Nanobody substitutions against an actinomycete acyl carrier protein

The target is an acyl carrier protein from Actinomycetes, a type of small protein that carries acyl intermediates between biosynthetic enzymes. The binder is a 123-residue nanobody (VHH). All structures and outcomes here are computed predictions, and none comes from an assay.

Target sequence: MTKINLDDVRRLLRESAGVDESIDLDGDVGDLEFQDLGYDSLAVLELTARIEQEYGVKVREDDVTELTTPARLVDYVNRHVVVP

Starting nanobody: QVQLQESGGGLVQAGGSLRLSCAASERLSNIPIMGWFRQAPGREREFLAQINLRSDRTYYAESVKDRTTISRDNAKNTVYLEMNNLNADDTGIYFCAAAERVGSRRAEYYDYWGQGTQVTVSS

Structure prediction before any mutation:
Amino acid sequence: MTKINLDDVRRLLRESAGVDESIDLDGDVGDLEFQDLGYDSLAVLELTARIEQEYGVKVREDDVTELTTPARLVDYVNRHVVVP
Amino acid sequence: QVQLQESGGGLVQAGGSLRLSCAASERLSNIPIMGWFRQAPGREREFLAQINLRSDRTYYAESVKDRTTISRDNAKNTVYLEMNNLNADDTGIYFCAAAERVGSRRAEYYDYWGQGTQVTVSS
Repeated sequence: MTKINLDDVRRLLRESAGVDESIDLDGDVGDLEFQDLGYDSLAVLELTARIEQEYGVKVREDDVTELTTPARLVDYVNRHVVVP
Repeated sequence: QVQLQESGGGLVQAGGSLRLSCAASERLSNIPIMGWFRQAPGREREFLAQINLRSDRTYYAESVKDRTTISRDNAKNTVYLEMNNLNADDTGIYFCAAAERVGSRRAEYYDYWGQGTQVTVSS
């Protein structure tokens, strides 16, 4: 199970940080920035940690600042397969 | 319960520019999302631009992003749309809209709409 989709990101965000009542996370949020969805840098860091644990993809510190939307994160994870 | 009123439409020559205004009945600090749409005759409403009024982050439709700017003036409770290099395809009714929730740029996620202002581009 090395691939992730937008619904997986939605699930992980709900599990780790929750959802603010003014946000419709089930909407077309892929191209909206995490900050506008109510997730600060700590929430995004927690999300990347959960992704590393569940999908085995290490999110490089240098790359995190460019992973500003759910869609960019999905693309990043699906492109970065960890090879033993 | 936000009321919105557009202004600044009218006849514009091709290659020209236009600045539309949208006055809100509430302070902009109380409105999370405002956006602009347009509708040509016989077509569905088309997303143009959105501003998150809490963050000032803006989003644009790909087709117009190189010539379109959305901005705000909190003192006047007003959001603006500037469009440059107009052509005949820009003719239509331009609508201002506001949303109580963040989740989409699509028209059905907007809760309040202005009556629209006609923009007609002549060649």

The site is an acidic stretch of the target, running through loop residues between Asp20 and Glu33 to the helical Gln35 and Asp36. The starting nanobody meets it with CDR2 and CDR3. Residues are numbered sequentially along each chain, not by an antibody scheme, and every substitution is in the binder.

1. R101K + S104G changes CDR3. Arg101 lies against target Ser22 and Asp24 and hydrogen-bonds to the Ile23 backbone, while Ser104 hydrogen-bonds to target Asp28. Carrying both substitutions, the binder is predicted to bind better than the starting design, and both are kept. Lys101 retains only the Ser22 contact, Gly104 hardly reaches the target, and binder Tyr109 now rests on Asp28. Smaller side chains may let the loop settle more comfortably, though neither substitution can be credited alone.

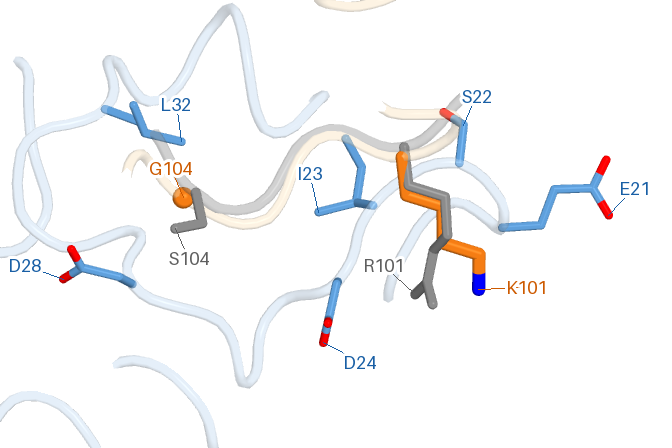
R101K + S104G near target Ser22, Ile23, Asp24 and Asp28, with old side chains gray, new ones orange and target residues blue. Here and below, any dashes link polar atoms that lie close in one sampled model; a bond that most other predictions lack is treated as absent in the text.

2. V102I enlarges a CDR3 residue that packs against target Ile23 and pairs backbone to backbone with Ser22 and Asp24. With V102I, the predicted association deteriorates sharply, so valine stays. No reliable bound arrangement emerges. Isoleucine adds just one carbon, which suggests a snug fit where extra bulk disturbs the backbone pairing.

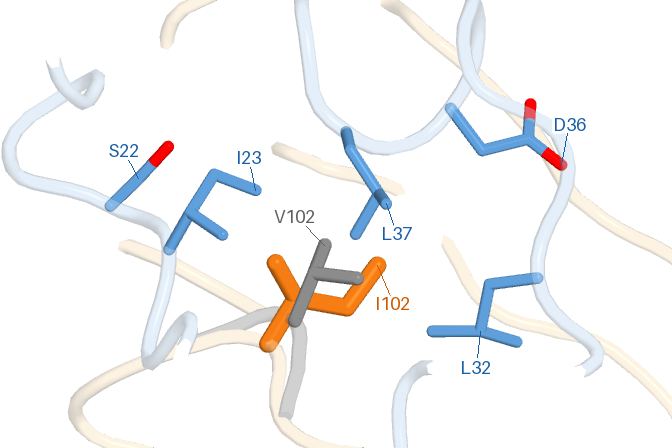
V102I beside target Ser22, Ile23 and Leu32.

3. S55E + G104V replaces Ser55 in CDR2, which hydrogen-bonds to target Asp36, and Gly104, which grazes Asp28 and Leu32. With these in place, the binder is predicted to fall far short of the best design so far, and the pair is dropped. The complex cannot be modelled with confidence. Glutamate may be repelled by Asp36, and branched valine may strain the CDR3 turn.

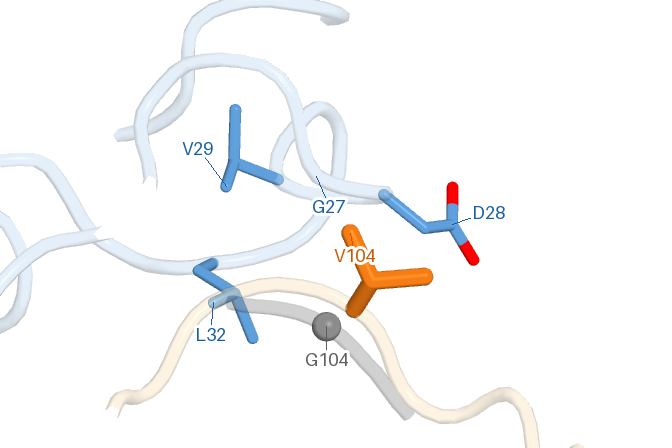
G104V laid onto the earlier design's pose, near target Asp28 and Leu32.

4. E100G + R105L alters CDR3 at Glu100, which has no lasting target contact, and Arg105, which forms a salt bridge with target Asp31 and leans on Leu32. The resulting binder is predicted to be about as tight as the best design so far, which stays unchanged. Gly100 also makes no steady contact, and Leu105 keeps the Leu32 packing. The salt bridge may matter less than the nonpolar contact, unless removing the negative Glu100 offsets its loss.

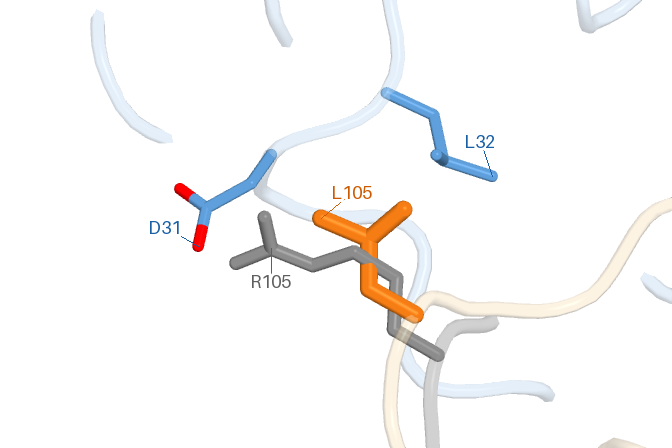
R105L beside target Asp31 and Leu32.

5. R57T + G104S restores serine at the lightly contacting position 104 and replaces CDR2 Arg57, which forms salt bridges with target Glu33 and Asp36 and hydrogen-bonds to Gln35. The pair is predicted to undermine the interaction and is not kept. Thr57 hydrogen-bonds to Asp36 but misses Glu33 and Gln35, and Ser104 adds almost nothing. Binder Tyr59 loses Leu32, and Arg105 trades its Asp31 salt bridge for a backbone hydrogen bond. Losing arginine's reach and charge is a plausible cause, although serine may contribute.

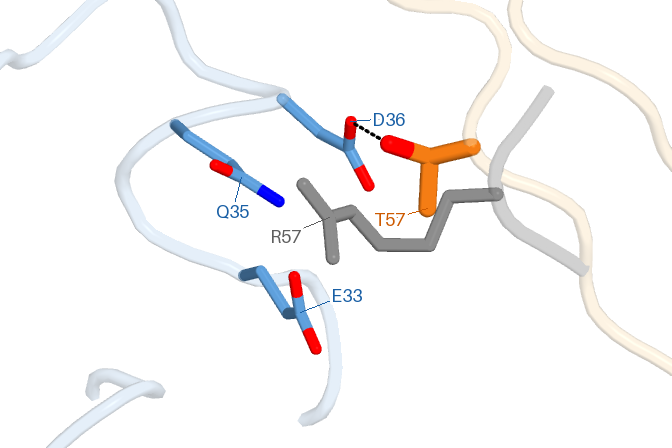
R57T facing target Glu33, Gln35 and Asp36.

6. Q50Y + V102H puts rings at CDR2 Gln50, which only brushes target Leu32, and at Val102, which sits on Ile23. Carrying these, the binder is predicted to be severely impaired relative to the best design so far, and both are discarded. No dependable complex is found. Histidine may overfill the space that isoleucine already seemed too large for, while the effect of Tyr50 cannot be separated out.

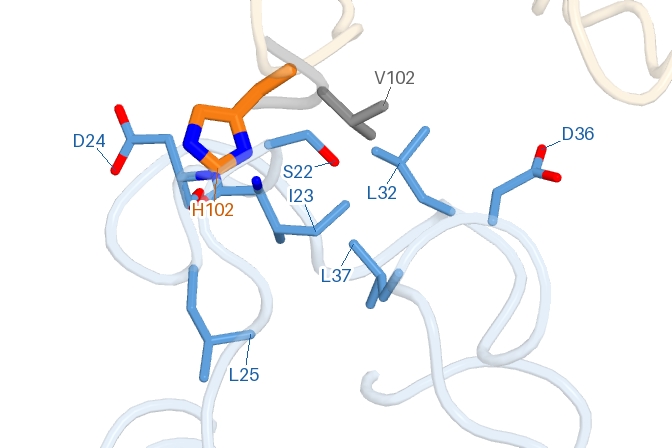
V102H laid onto the earlier design's pose, near target Ser22, Ile23, Asp24 and Leu32.

7. G103V adds a side chain where CDR3 makes a backbone-to-backbone hydrogen bond with target Asp28. With G103V, the modelled association weakens greatly, and glycine is retained. The binder has no well-defined position on the target. Glycine permits close approach and unusual backbone angles, and this part of the loop probably needs one or both.

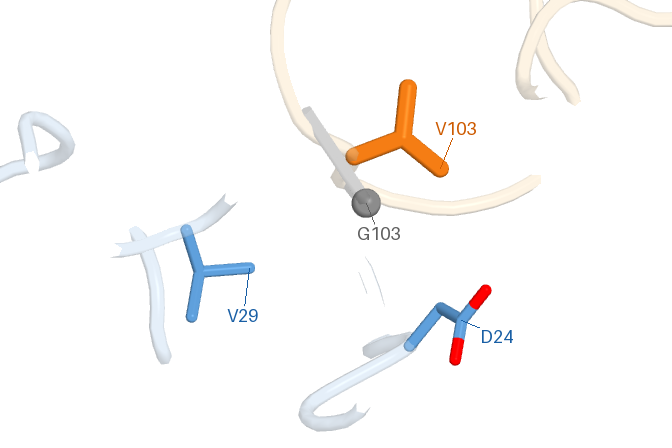
G103V near target Asp24 and Val29.

8. Y59K + G104Y changes the barely engaged Gly104 along with CDR2 Tyr59, which packs on target Leu32 and Glu33 and hydrogen-bonds to Asp36 and the Glu33 backbone. With both in place, the binder is expected to underperform the best design so far by a wide margin, so neither is kept. Its placement becomes uncertain. Lysine suits an acidic surface in charge but lacks tyrosine's ring and hydroxyl, and Tyr104 may crowd the turn.

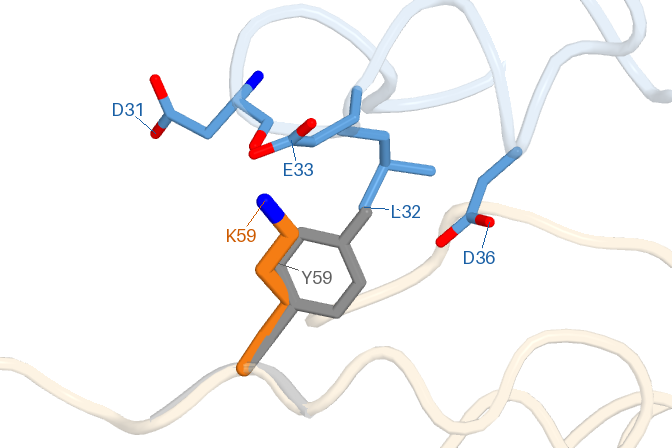
Y59K laid onto the earlier design's pose, near target Leu32, Glu33 and Asp36.

9. R57K + R106G replaces Arg57, the salt-bridge partner of target Glu33 and Asp36, and CDR3 Arg106, the partner of target Asp28. The variant is predicted to be a much looser binder than the best design so far and is set aside. No trustworthy interface is modelled. Glycine removes one charge pairing outright, and lysine's amine may be unable to span the partners that arginine's broad guanidinium group reaches.

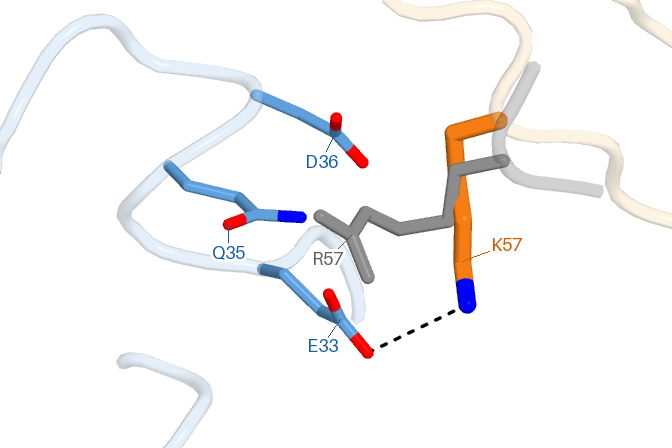
R57K facing target Glu33, Gln35 and Asp36.

10. S55R exchanges the small serine that hydrogen-bonds to target Asp36 for a long, positive side chain. The substitution is predicted to reinforce the interaction, giving a new best design so far. Arg55 lies against Asp36 and Gly38, binder Asn52 shifts to a hydrogen bond with the Asp36 backbone, and Lys101 gains contact with Ile23 and Asp24. Binder Arg57 and Tyr59 lose some packing. Arg55 forms no salt bridge, so the gain may come from broader contact and general attraction to the acidic site.

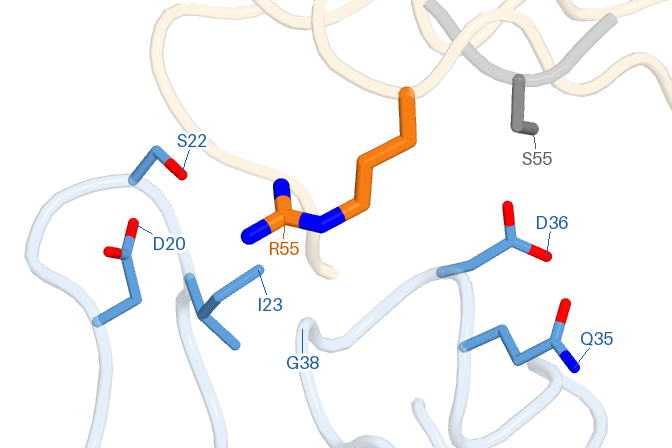
S55R near target Gln35, Asp36 and Gly38.

11. N52I + G103S changes Asn52 in CDR2 and Gly103 in CDR3, which hydrogen-bond to the backbones of target Asp36 and Asp28, respectively. Carrying this pair, the binder is predicted to bind far more weakly than the best design so far, and the pair is dropped. Ile52 packs on Asp36 without the hydrogen bond, and binder Arg55 takes over contact with Gln35 from Arg57. Ser103 keeps the backbone bond and touches Asp24. Even a small side chain may strain position 103, but Ile52 could share the blame.

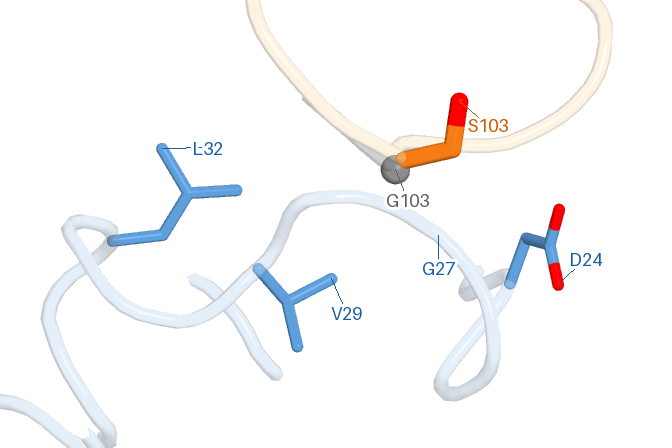
G103S near target Asp24, Gly27 and Val29.

12. D56G + Y109E alters binder Asp56 in CDR2, which has no steady target contact, and Tyr109 in CDR3, which rests on target Asp28. With these substitutions, the computed association deteriorates badly, and neither is carried forward. No convincing bound structure results. Glutamate would replace a packing ring with a negative charge beside Asp28, a likely penalty, and Gly56 might also loosen CDR2.

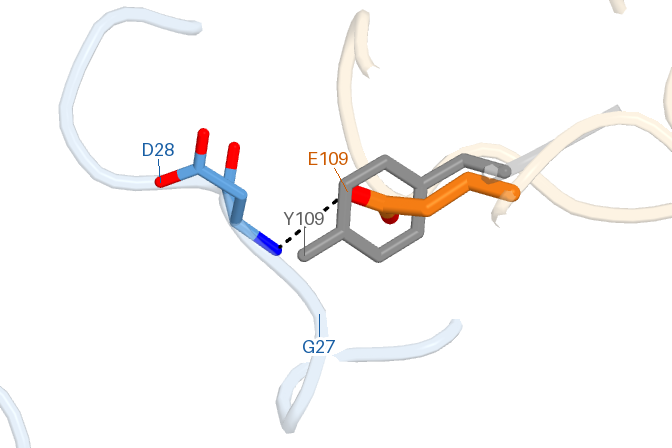
Y109E beside target Gly27 and Asp28.

13. R105F replaces an arginine that now hydrogen-bonds to the backbone of target Asp31 and packs on Leu32. With R105F in place, the binder is predicted to trail the best design so far by a long way, so arginine stays. The model does not settle on a reliable complex. Since leucine was tolerated here alongside E100G, the rigid, bulky ring is a likelier problem than the lost charge.

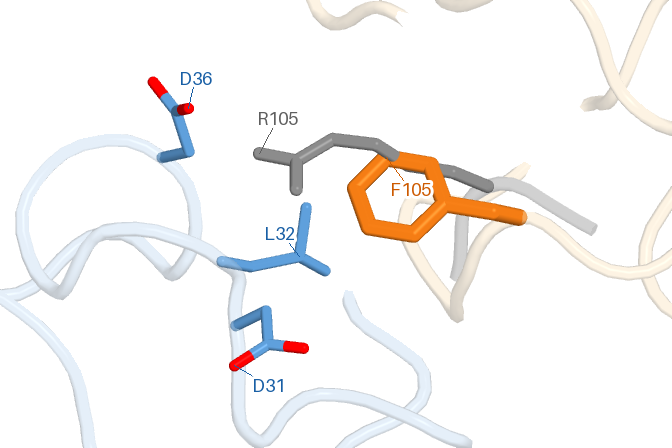
R105F near target Asp31, Leu32 and Asp36.

14. N52F + R55S replaces Asn52, hydrogen-bonded to the target Asp36 backbone, and returns Arg55, which lies on Asp36 and Gly38, to serine. The result is predicted to be a tighter binder than the best design so far and takes its place. Phe52 packs on Asp36, which Ser55 only skims. This design differs from variant 1 by N52F alone and is favored over it, so the phenylalanine appears beneficial. Its flat ring may cover this part of the helix better than asparagine does.

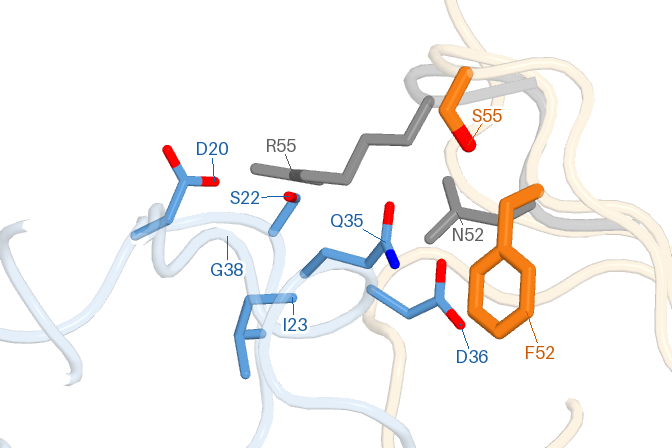
N52F + R55S near target Gln35, Asp36 and Gly38.

15. P32T + G103N changes binder Pro32 in CDR1, which touches target Ser22, and Gly103, which pairs with the Asp28 backbone. The modelled interaction is heavily undermined, and both substitutions are discarded. Thr32 still meets Ser22, and Asn103 keeps the backbone bond while touching Asp24. However, binder Lys101 loses Ile23 and Tyr109 loses Gly27. A side chain at 103 may displace the loop, though losing proline's rigidity could also matter.

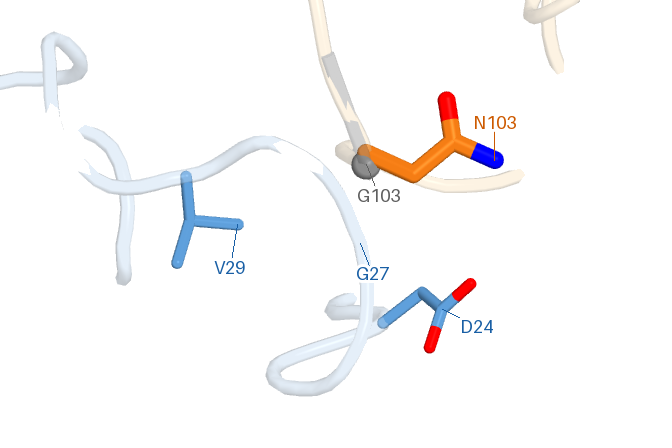
G103N near target Asp24, Gly27 and Val29.

16. K101N + Y109H replaces Lys101, which lies along target Ser22, Ile23 and Asp24, and Tyr109, which covers Gly27 and Asp28 and hydrogen-bonds to the Asp28 backbone. Carrying both, the binder is predicted to be greatly impaired against the best design so far, and neither is kept. Its binding position is unresolved. Asparagine lacks lysine's length and charge, and histidine may be too short to reproduce tyrosine's contacts.

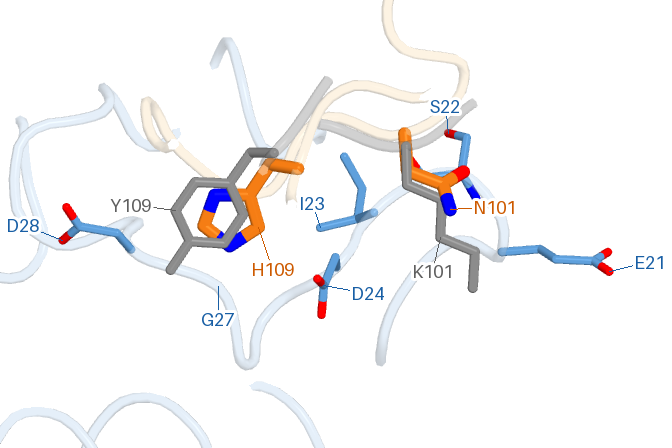
K101N + Y109H near target Ser22, Ile23, Asp24, Gly27 and Asp28.

17. F52L + K101R changes Phe52, packed on target Asp36, and restores arginine where Lys101 runs along Ser22 to Asp24. With this pair, the predicted association falls off steeply, and the variant is dropped. Leu52 still touches Asp36, and Arg101 forms a salt bridge with Asp24 and hydrogen-bonds to the Ile23 backbone. Binder Ser55, Arg57 and Tyr59 gain contacts, while Pro32 loses Ser22 and Arg105 loses Leu32. These contacts do not readily explain so large a decline, although it fits a preference for Phe52, Lys101 or both.

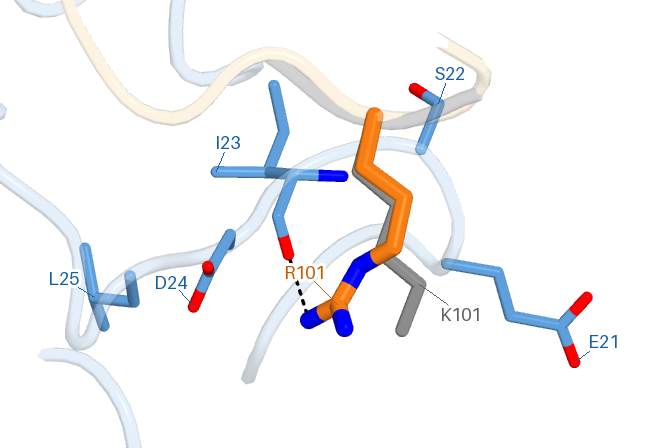
K101R near target Ser22, Ile23 and Asp24.

18. R57K + G103H changes Arg57, which engages target Glu33, Gln35 and Asp36, and Gly103, which bonds to the Asp28 backbone. With both in place, the binder is predicted to perform far below the best design so far, and neither is kept. Lys57 holds the Glu33 salt bridge but loses the one to Asp36 and the hydrogen bond to Gln35. His103 keeps the backbone bond and hydrogen-bonds to Asp24, and Phe52 reaches Leu32, but binder Pro32 and Tyr109 lose Ser22 and Gly27, respectively. A thinner polar network and a displaced CDR3 could both contribute.

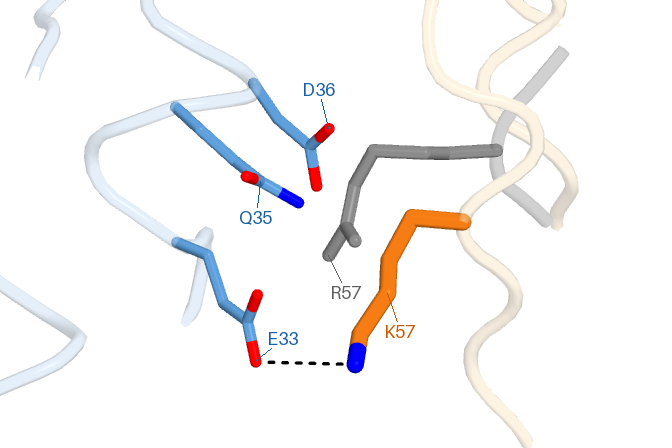
R57K facing target Glu33, Gln35 and Asp36.

The best design overall is variant 14, which differs from the start by N52F + R101K + S104G. It is predicted to bind far better than the starting nanobody, with moderate confidence in the modelled interface.

Final nanobody: QVQLQESGGGLVQAGGSLRLSCAASERLSNIPIMGWFRQAPGREREFLAQIFLRSDRTYYAESVKDRTTISRDNAKNTVYLEMNNLNADDTGIYFCAAAEKVGGRRAEYYDYWGQGTQVTVSS

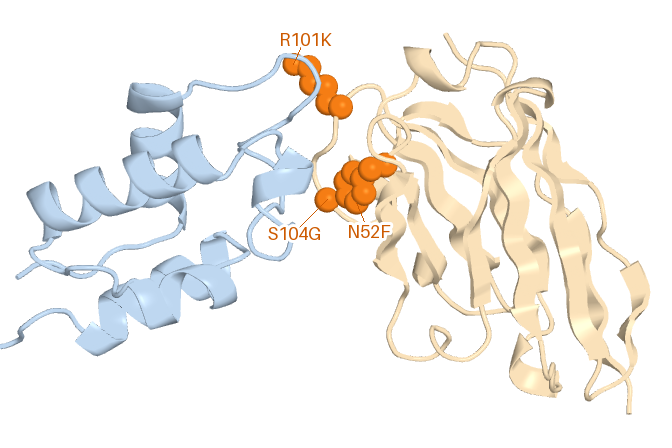
The whole final complex, with the target pale blue, the binder pale orange and side chains that differ from the start as orange spheres.

Against this target, the predictions favor a closely fitting CDR3 that pairs with the target's backbone. Binder Val102 bonds to Ser22 and Asp24 while packing on Ile23, and Gly103 bonds to Asp28. Lys101 and Gly104 are favored as a pair on either side, and Pro32 in CDR1 adds contact with Ser22. Position 105 suits arginine, or possibly leucine, against target Leu32.

Around that core, the predictions favor arginines facing the target's acids: Arg57 at Glu33 and Asp36, Arg106 at Asp28 and, though never varied, Arg54 at Asp20. They also favor aromatic packing from Phe52 on Asp36 and Tyr109 on Gly27 and Asp28. Position 55 accepts serine, or arginine when paired with Asn52.

The clearest things to avoid are extra bulk at 102, a side chain at 103 and phenylalanine at 105. On evidence from paired substitutions only, the predictions also disfavor acids at 55 or 109, large residues at 104, isoleucine or leucine at 52, and replacing Arg57, Tyr59 or Arg106. An added hydrogen bond or salt bridge does not by itself signal better predicted binding at this site.